# A minibinder against Aerococcus single-stranded DNA-binding protein

The binder covers a largely nonpolar stretch of β-sheet, bordered by charged side chains, on the single-stranded DNA-binding protein of Aerococcus. In the 65-residue starting design, the second helix lies across this sheet while the last strand pairs with its edge. All structures and binding effects described here are computed predictions, not experimental measurements.

Target sequence: MNQVACIGRLAVDVEIKEFANGNAVLNNLIAINRRNSQKQEADFIPIVAWNGTARLIAKYLEKGDELGLVGRIQSRRYENKAGHNQTAIEIVISDVTFLRKKVSDADKVMTIQVAKD

Starting binder: GELTVTIYKAGTEREARRILRRFRRELRRYAGNLRLVLLIELQIRRLERYIAKGDIPDEIVTVRQ

This is the structural model for those sequences.
């Protein structure tokens, strides 16, 4: 079993990368405040969203916005500046939930729908 | 894969508490599906916090794979 659930805030500007094959990826950090910390400390955890999930995050959320997510931990290999292979740990998002405050009347209603991934 | 986007309209404390009762019902209904239980628990925790602060959201949005 590999499941993670957390509540936090998007820590960097929201950017989405689209590929020629129609895939999309969003990479960010979720800032999670440490419980009972008097120093206002946070953990910054790499997060990844793909395709429809990435597009919906980019459509509705900005840096500093709070979200809840469910996902799984994944390792990723990369090469650092010294040429050494390193391992990064990231959350691959499966589900998100967030709250919205009313904006203009043009933006206030969205119906339940099923979208492609 | 497919995504489900669900939007719950709140706007007042009464409506927010109605949605909260719906989430608690769903939590019992989907007991045994860890991913859904975790997601519903996040929905409940966040909504309860905002109600307690008197900061009622207009919408609660959920995106599921």
């Amino acid at each position: 079993m590999n499941q993670v659930a957390c509540i936090g805030r998007l820590a960097v500007d929201v950017e989405i990368k689209e590929f020629a094959n129609g895939n999309a990826v969003l990479n960010n950090l979720i800032a999670i405040n440490r419980r009972n910390s008097q120093k206002q400390e946070a953990d910054f955890i790499p997060i990844v969203a793909w395709n429809g999930t990435a597009r919906l995050i980019a459509k509705y959320l900005e840096k500093g916005d709070e979200l809840g997510l469910v996902g799984r931990i994944q390792s990723r290999r990369y090469e650092n500046k010294a040429g050494h292979n390193q391992t990064a740990i990231e959350i691959v998002i499966s589900d998100v939930t967030f709250l919205r405050k009313k904006v203009s009347d043009a933006d206030k209603v969205m119906t339940i729908q099923v979208a492609k991934d | 894969g497919e995504l489900t986007v669900t939007i719950y309209k709140a706007g007042t404390e009464r409506e927010a508490r109605r949605i909260l009762r719906r989430f608690r019902r769903e939590l019992r209904r989907y007991a045994g599906n860890l991913r859904l239980v975790l997601l519903i628990e996040l929905q409940i925790r966040r909504l309860e916090r905002y109600i307690a602060k008197g900061d009622i959201p207009d919408e609660i949005v959920t995106v599921r794979q």

Each design adds mutations to the running best, which is initially the starting binder.

## L39K+E59Q

L39K+E59Q gives a large predicted loss. Before the change, binder L39 rests against target V70, D95 and T97, while binder E59 holds target R100 through backbone pairing and a salt bridge. Afterwards the binder sits differently: K39 reaches target T97, F98 and L99, and Q59 has no lasting contact. A charge on the nonpolar face and a missing salt bridge are plausible causes, but their effects cannot be separated.

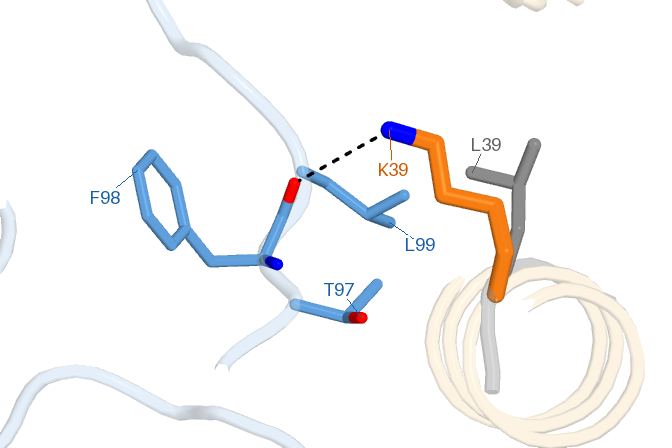
L39K near target T97, F98 and L99, with the old binder overlaid on the new pose, the old side chain gray, the new one orange and target residues blue. In every panel, a dashed line is a polar contact in that particular model; some don't hold up in repeat predictions, and the text doesn't count them.

## R35Y

R35Y ranks far worse than the running best. The arginine, in the binder's second helix, forms a salt bridge with target D95, whereas tyrosine leans against target Q3. Other helix contacts also disappear, including binder L34 with target Q3 and binder L42 with target A5. This suggests that the bulky ring unsettles the helix as well as abandoning D95.

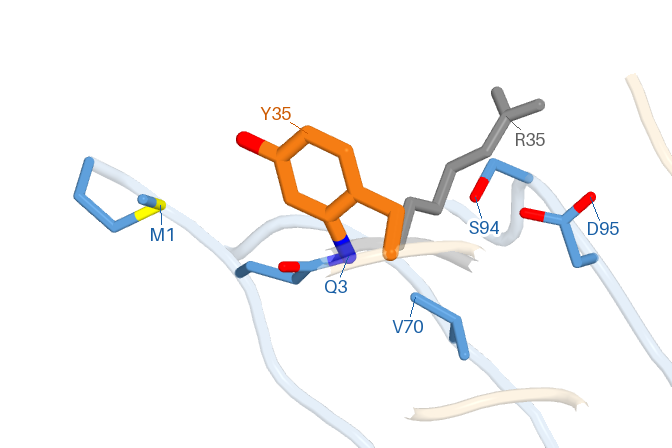
R35Y with target Q3, V70, S94 and D95.

## R35H+E59Y

R35H+E59Y underperforms in silico. Binder H35 replaces the salt bridge with hydrogen bonds to target Q3, S94 and D95. Binder Y59 keeps the backbone pairing with target R100 and touches target V103, but cannot pair charges. The lost salt bridges may explain the result, although neither mutation can be blamed individually.

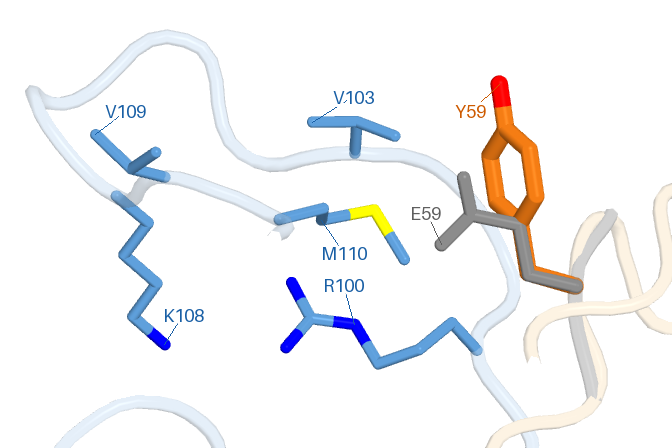
E59Y with target R100 and V103.

## R35Q

R35Q is predicted to be deleterious. Glutamine hydrogen-bonds to target S94 and D95 in place of the salt bridge, and new backbone pairing between the binder's first strand and target I112 and V114 does not compensate. The loss is smaller than with tyrosine, perhaps because a polar link to D95 survives.

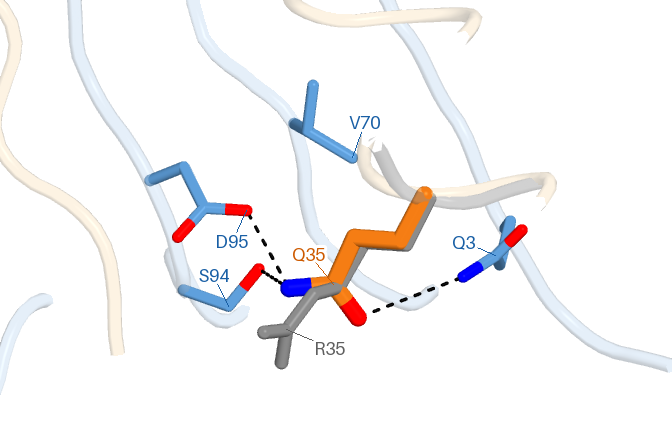
R35Q beside target S94 and D95.

## I7Y

I7Y is predicted to be neutral. Binder I7, in the first strand, has no persistent target contact, while tyrosine reaches far enough to hydrogen-bond with target Y60. The new bond brings no evident advantage, so the starting binder remains the running best.

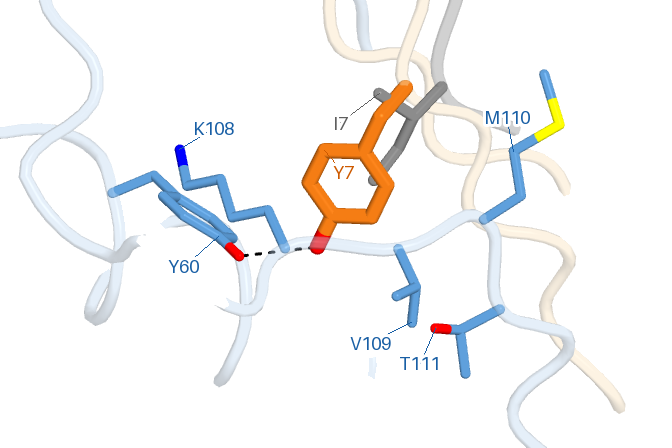
Binder I7Y with target Y60, V109 and M110.

## Q43H

Q43H is expected to make a weaker binder. The helix glutamine lies against target T97, and histidine keeps that contact and adds a hydrogen bond. However, binder T62 loses its own hydrogen bond to T97, and binder R46 no longer packs against target E66. The rigid ring may gain its bond at its neighbours' expense.

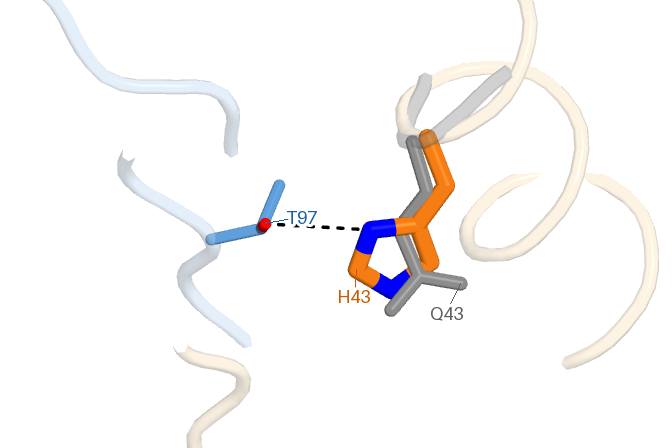
Q43H beside target T97.

## L42V+R45E

L42V+R45E gives a predicted gain. In the helix, binder L42 spans target A5, I7, G68 and L69, whereas the smaller valine touches only I7 and G68. Binder position 45 reverses its charge but stays against target I7. An easier fit or better electrostatics could be responsible, though these contacts do not settle which mutation helps. Both are carried forward in the new running best.

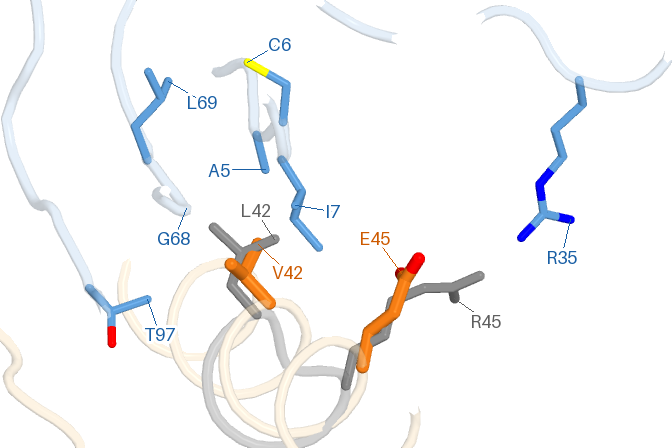
L42V+R45E with target A5, I7, R35 and G68.

## L39F

With L39F, the design ranks about level with the running best. Binder L39 now contacts target V70 and D95, and phenylalanine extends this to V96 and T97. Meanwhile binder L38 loses target V70 and binder T62 loses target T97, so the larger ring appears to redistribute contact without a net benefit.

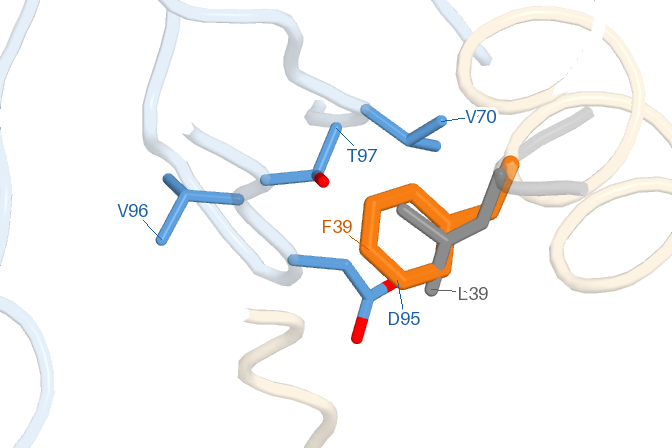
L39F with target V70, D95, V96 and T97.

## T4Y

T4Y produces neither a predicted gain nor a loss. The threonine, in the binder's first strand, only grazes target I112, while tyrosine rests against target Q113. Extra side-chain contact with this end of the target seems to matter little.

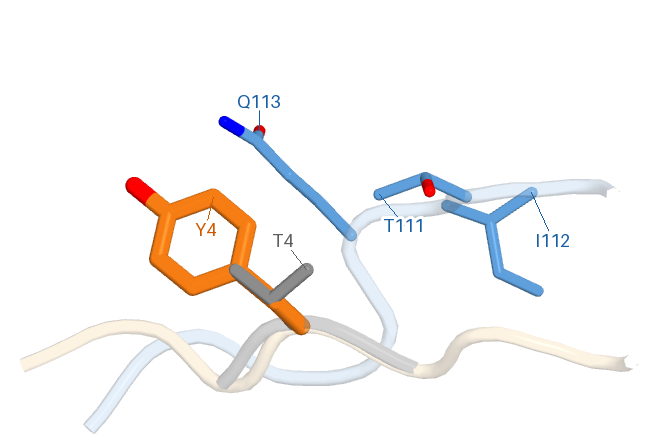
T4Y alongside target T111, I112 and Q113.

## L34I

L34I performs about the same in silico. The helix leucine touches target M1 and Q3, and isoleucine retains only M1. The contact with Q3 therefore looks dispensable.

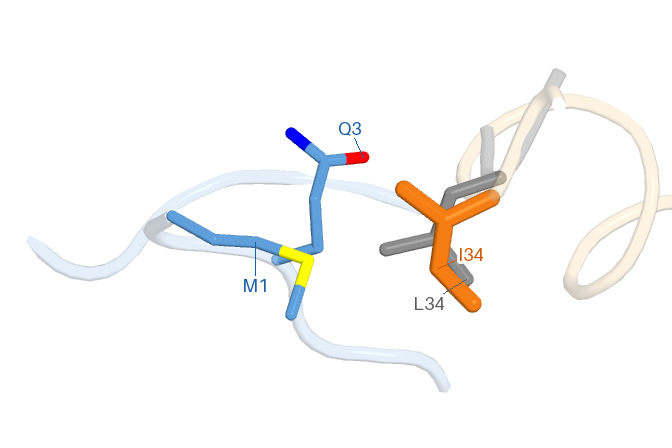
L34I near target M1 and Q3.

## V63A

The predicted effect of V63A is neutral. In the binder's last strand, alanine gives up valine's side-chain contacts with target L56 and V96 but preserves the backbone pairing with V96. Binder I7 also gains contact with target M110. Strand pairing may matter more here than side-chain bulk.

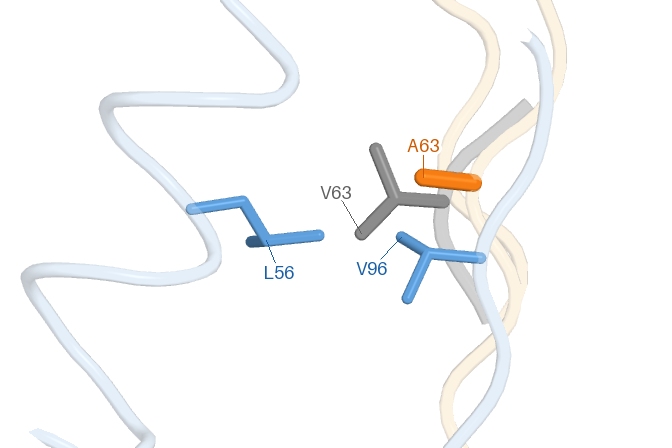
V63A with target L56 and V96.

## T62S

T62S leaves the ranking essentially unchanged. Binder T62 sits against target T97 and hydrogen-bonds to it, whereas serine, lacking the methyl group, only brushes target V96 and T97. That hydrogen bond appears optional, so its loss alone is unlikely to explain the Q43H result.

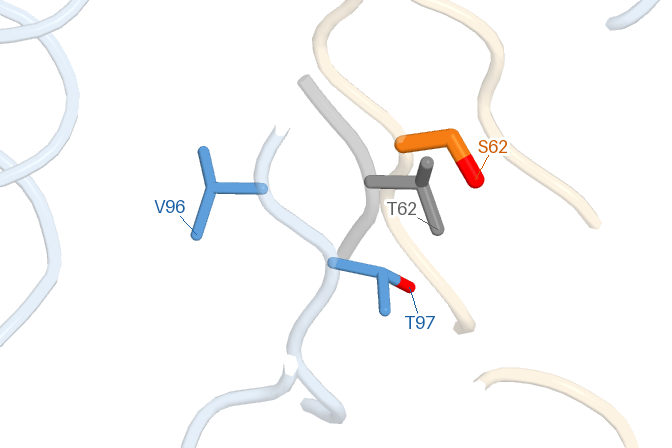
T62S next to target V96 and T97.

## R46M

R46M outperforms the running best in silico. The helix arginine lies against target I7, E66, L67 and L99, with a salt bridge to E66 and a hydrogen bond to the backbone of target T97. Methionine keeps the packing and drops the polar bonds. A likely reading is that this largely nonpolar site suits a flexible, uncharged chain, because arginine's bonds do not repay the cost of taking its charge out of water. R46M joins the running best.

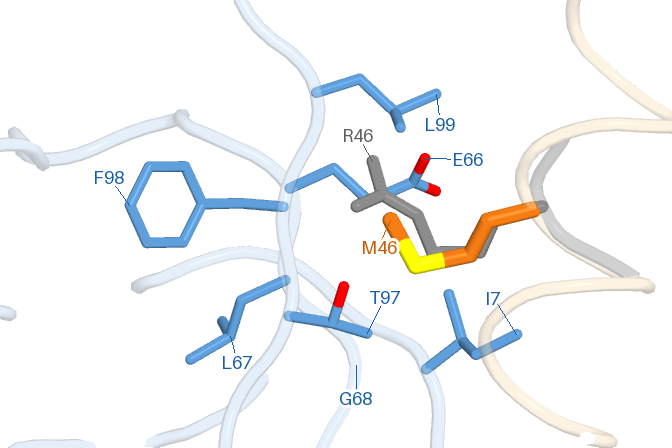
R46M among target I7, E66, L67 and L99.

## R22L+R35H

Together, R22L+R35H are predicted to be neutral. Binder position 22, in the first helix, makes no lasting target contact with either side chain. Binder H35 trades the salt bridge for hydrogen bonds to target Q3 and D95 and contact with target V70. Histidine is thus tolerated here, unlike in R35H+E59Y, but both the partner mutation and the background differ.

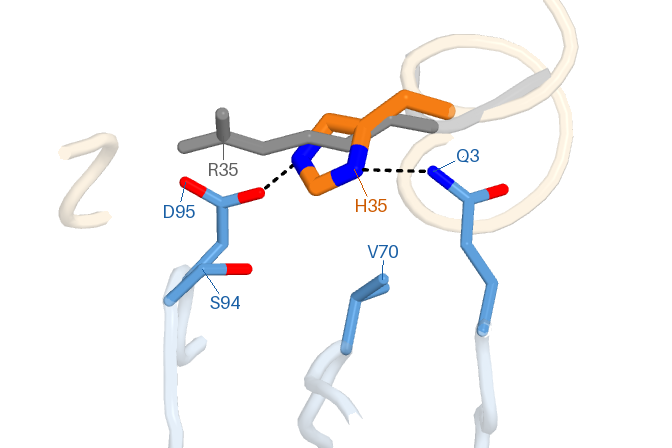
R35H with target Q3, V70 and D95.

## V61L

V61L ranks neither better nor worse. Leucine preserves the binder strand's backbone bonds to target T97 and F98 and still lies against F98, while exchanging contact with target R100 for target Y60. Either aliphatic side chain seems adequate with the strand paired.

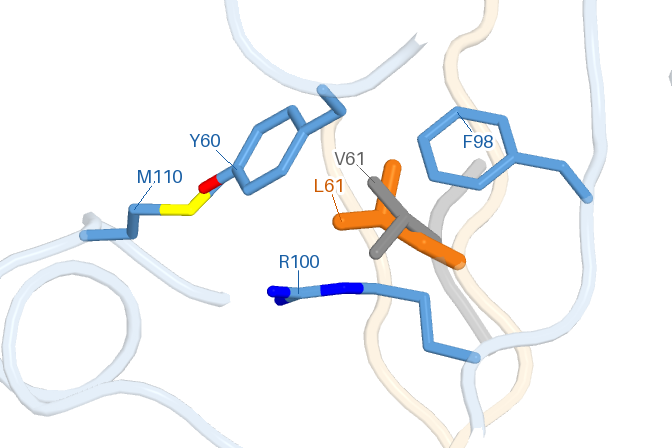
V61L with target Y60, F98 and R100.

## K9E

K9E is expected to bind about as well as the running best. The lysine, in the binder's first strand, touches target D107 and K108, and glutamate keeps only K108. Neither forms a salt bridge, which may explain why the charge reversal matters so little.

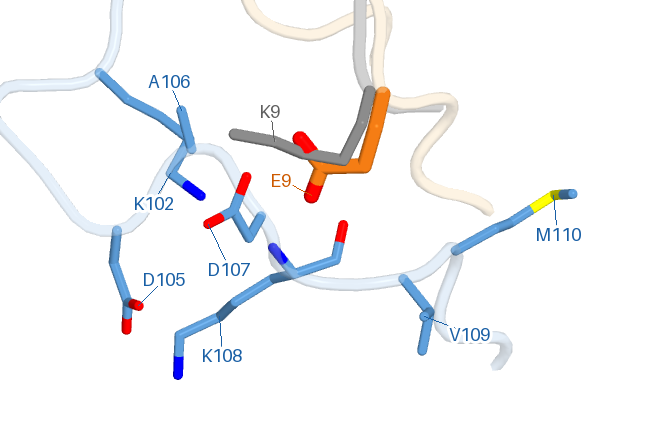
K9E near target D107 and K108.

## L3K+K9E

L3K+K9E also comes out level in silico. In the first strand, binder L3 rests on target G52, whereas lysine hydrogen-bonds to target T53 and the backbone of target S94, and pairs its own backbone with target V114. Binder E9 touches target D107 and K108. Binder Q65 loses its backbone pairing with S94, possibly offsetting the new bonds, and neither mutation is kept.

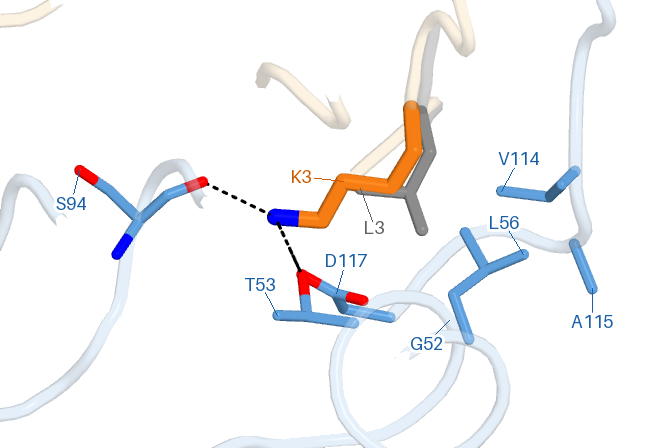
L3K with target G52, T53, S94 and V114.

## L42V+R45E+R46M

The best design overall carries L42V+R45E+R46M. It ranks far better than the starting binder, and its interface is predicted with confidence.

Final binder: GELTVTIYKAGTEREARRILRRFRRELRRYAGNLRLVLLIEVQIEMLERYIAKGDIPDEIVTVRQ

The retained mutations cluster in the second helix, over target I7. In this model, binder E45 also forms a salt bridge with target R35, and binder V5 and I7 pair through their backbones with target I112 and M110.

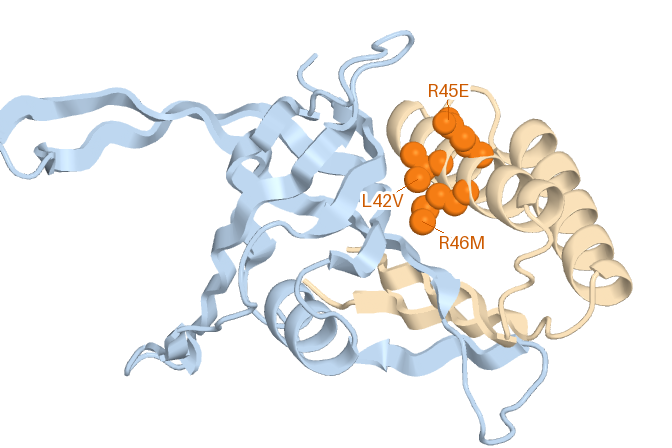
The final complex, with the target pale blue, the binder pale orange and the side chains changed from the start as orange spheres.

## What this target wants from a binder

The predictions favor a helix that presents nonpolar side chains to the target's sheet: leucines at binder positions 38 and 39 near target V70, and methionine over arginine at 46, among target I7, L67 and L99. Valine at binder 42 and glutamate at 45 are favored as a pair. Around this patch, the best model matches charges, linking binder R35 to target D95, binder R49 to target E66 and binder E59 to target R100.

They also favor a binder strand, spanning positions 58 to 65, that pairs with the target's edge from S94 to R100. Modest side-chain changes at binder 61, 62 and 63 are tolerated, and added contacts from the first strand bring no predicted gain.

The changes to avoid are tyrosine or glutamine at binder 35, histidine at 43, and the combinations L39K+E59Q and R35H+E59Y, which remove the salt bridge to target R100. Arginine is the safest choice at binder 35, although histidine is tolerated in one setting.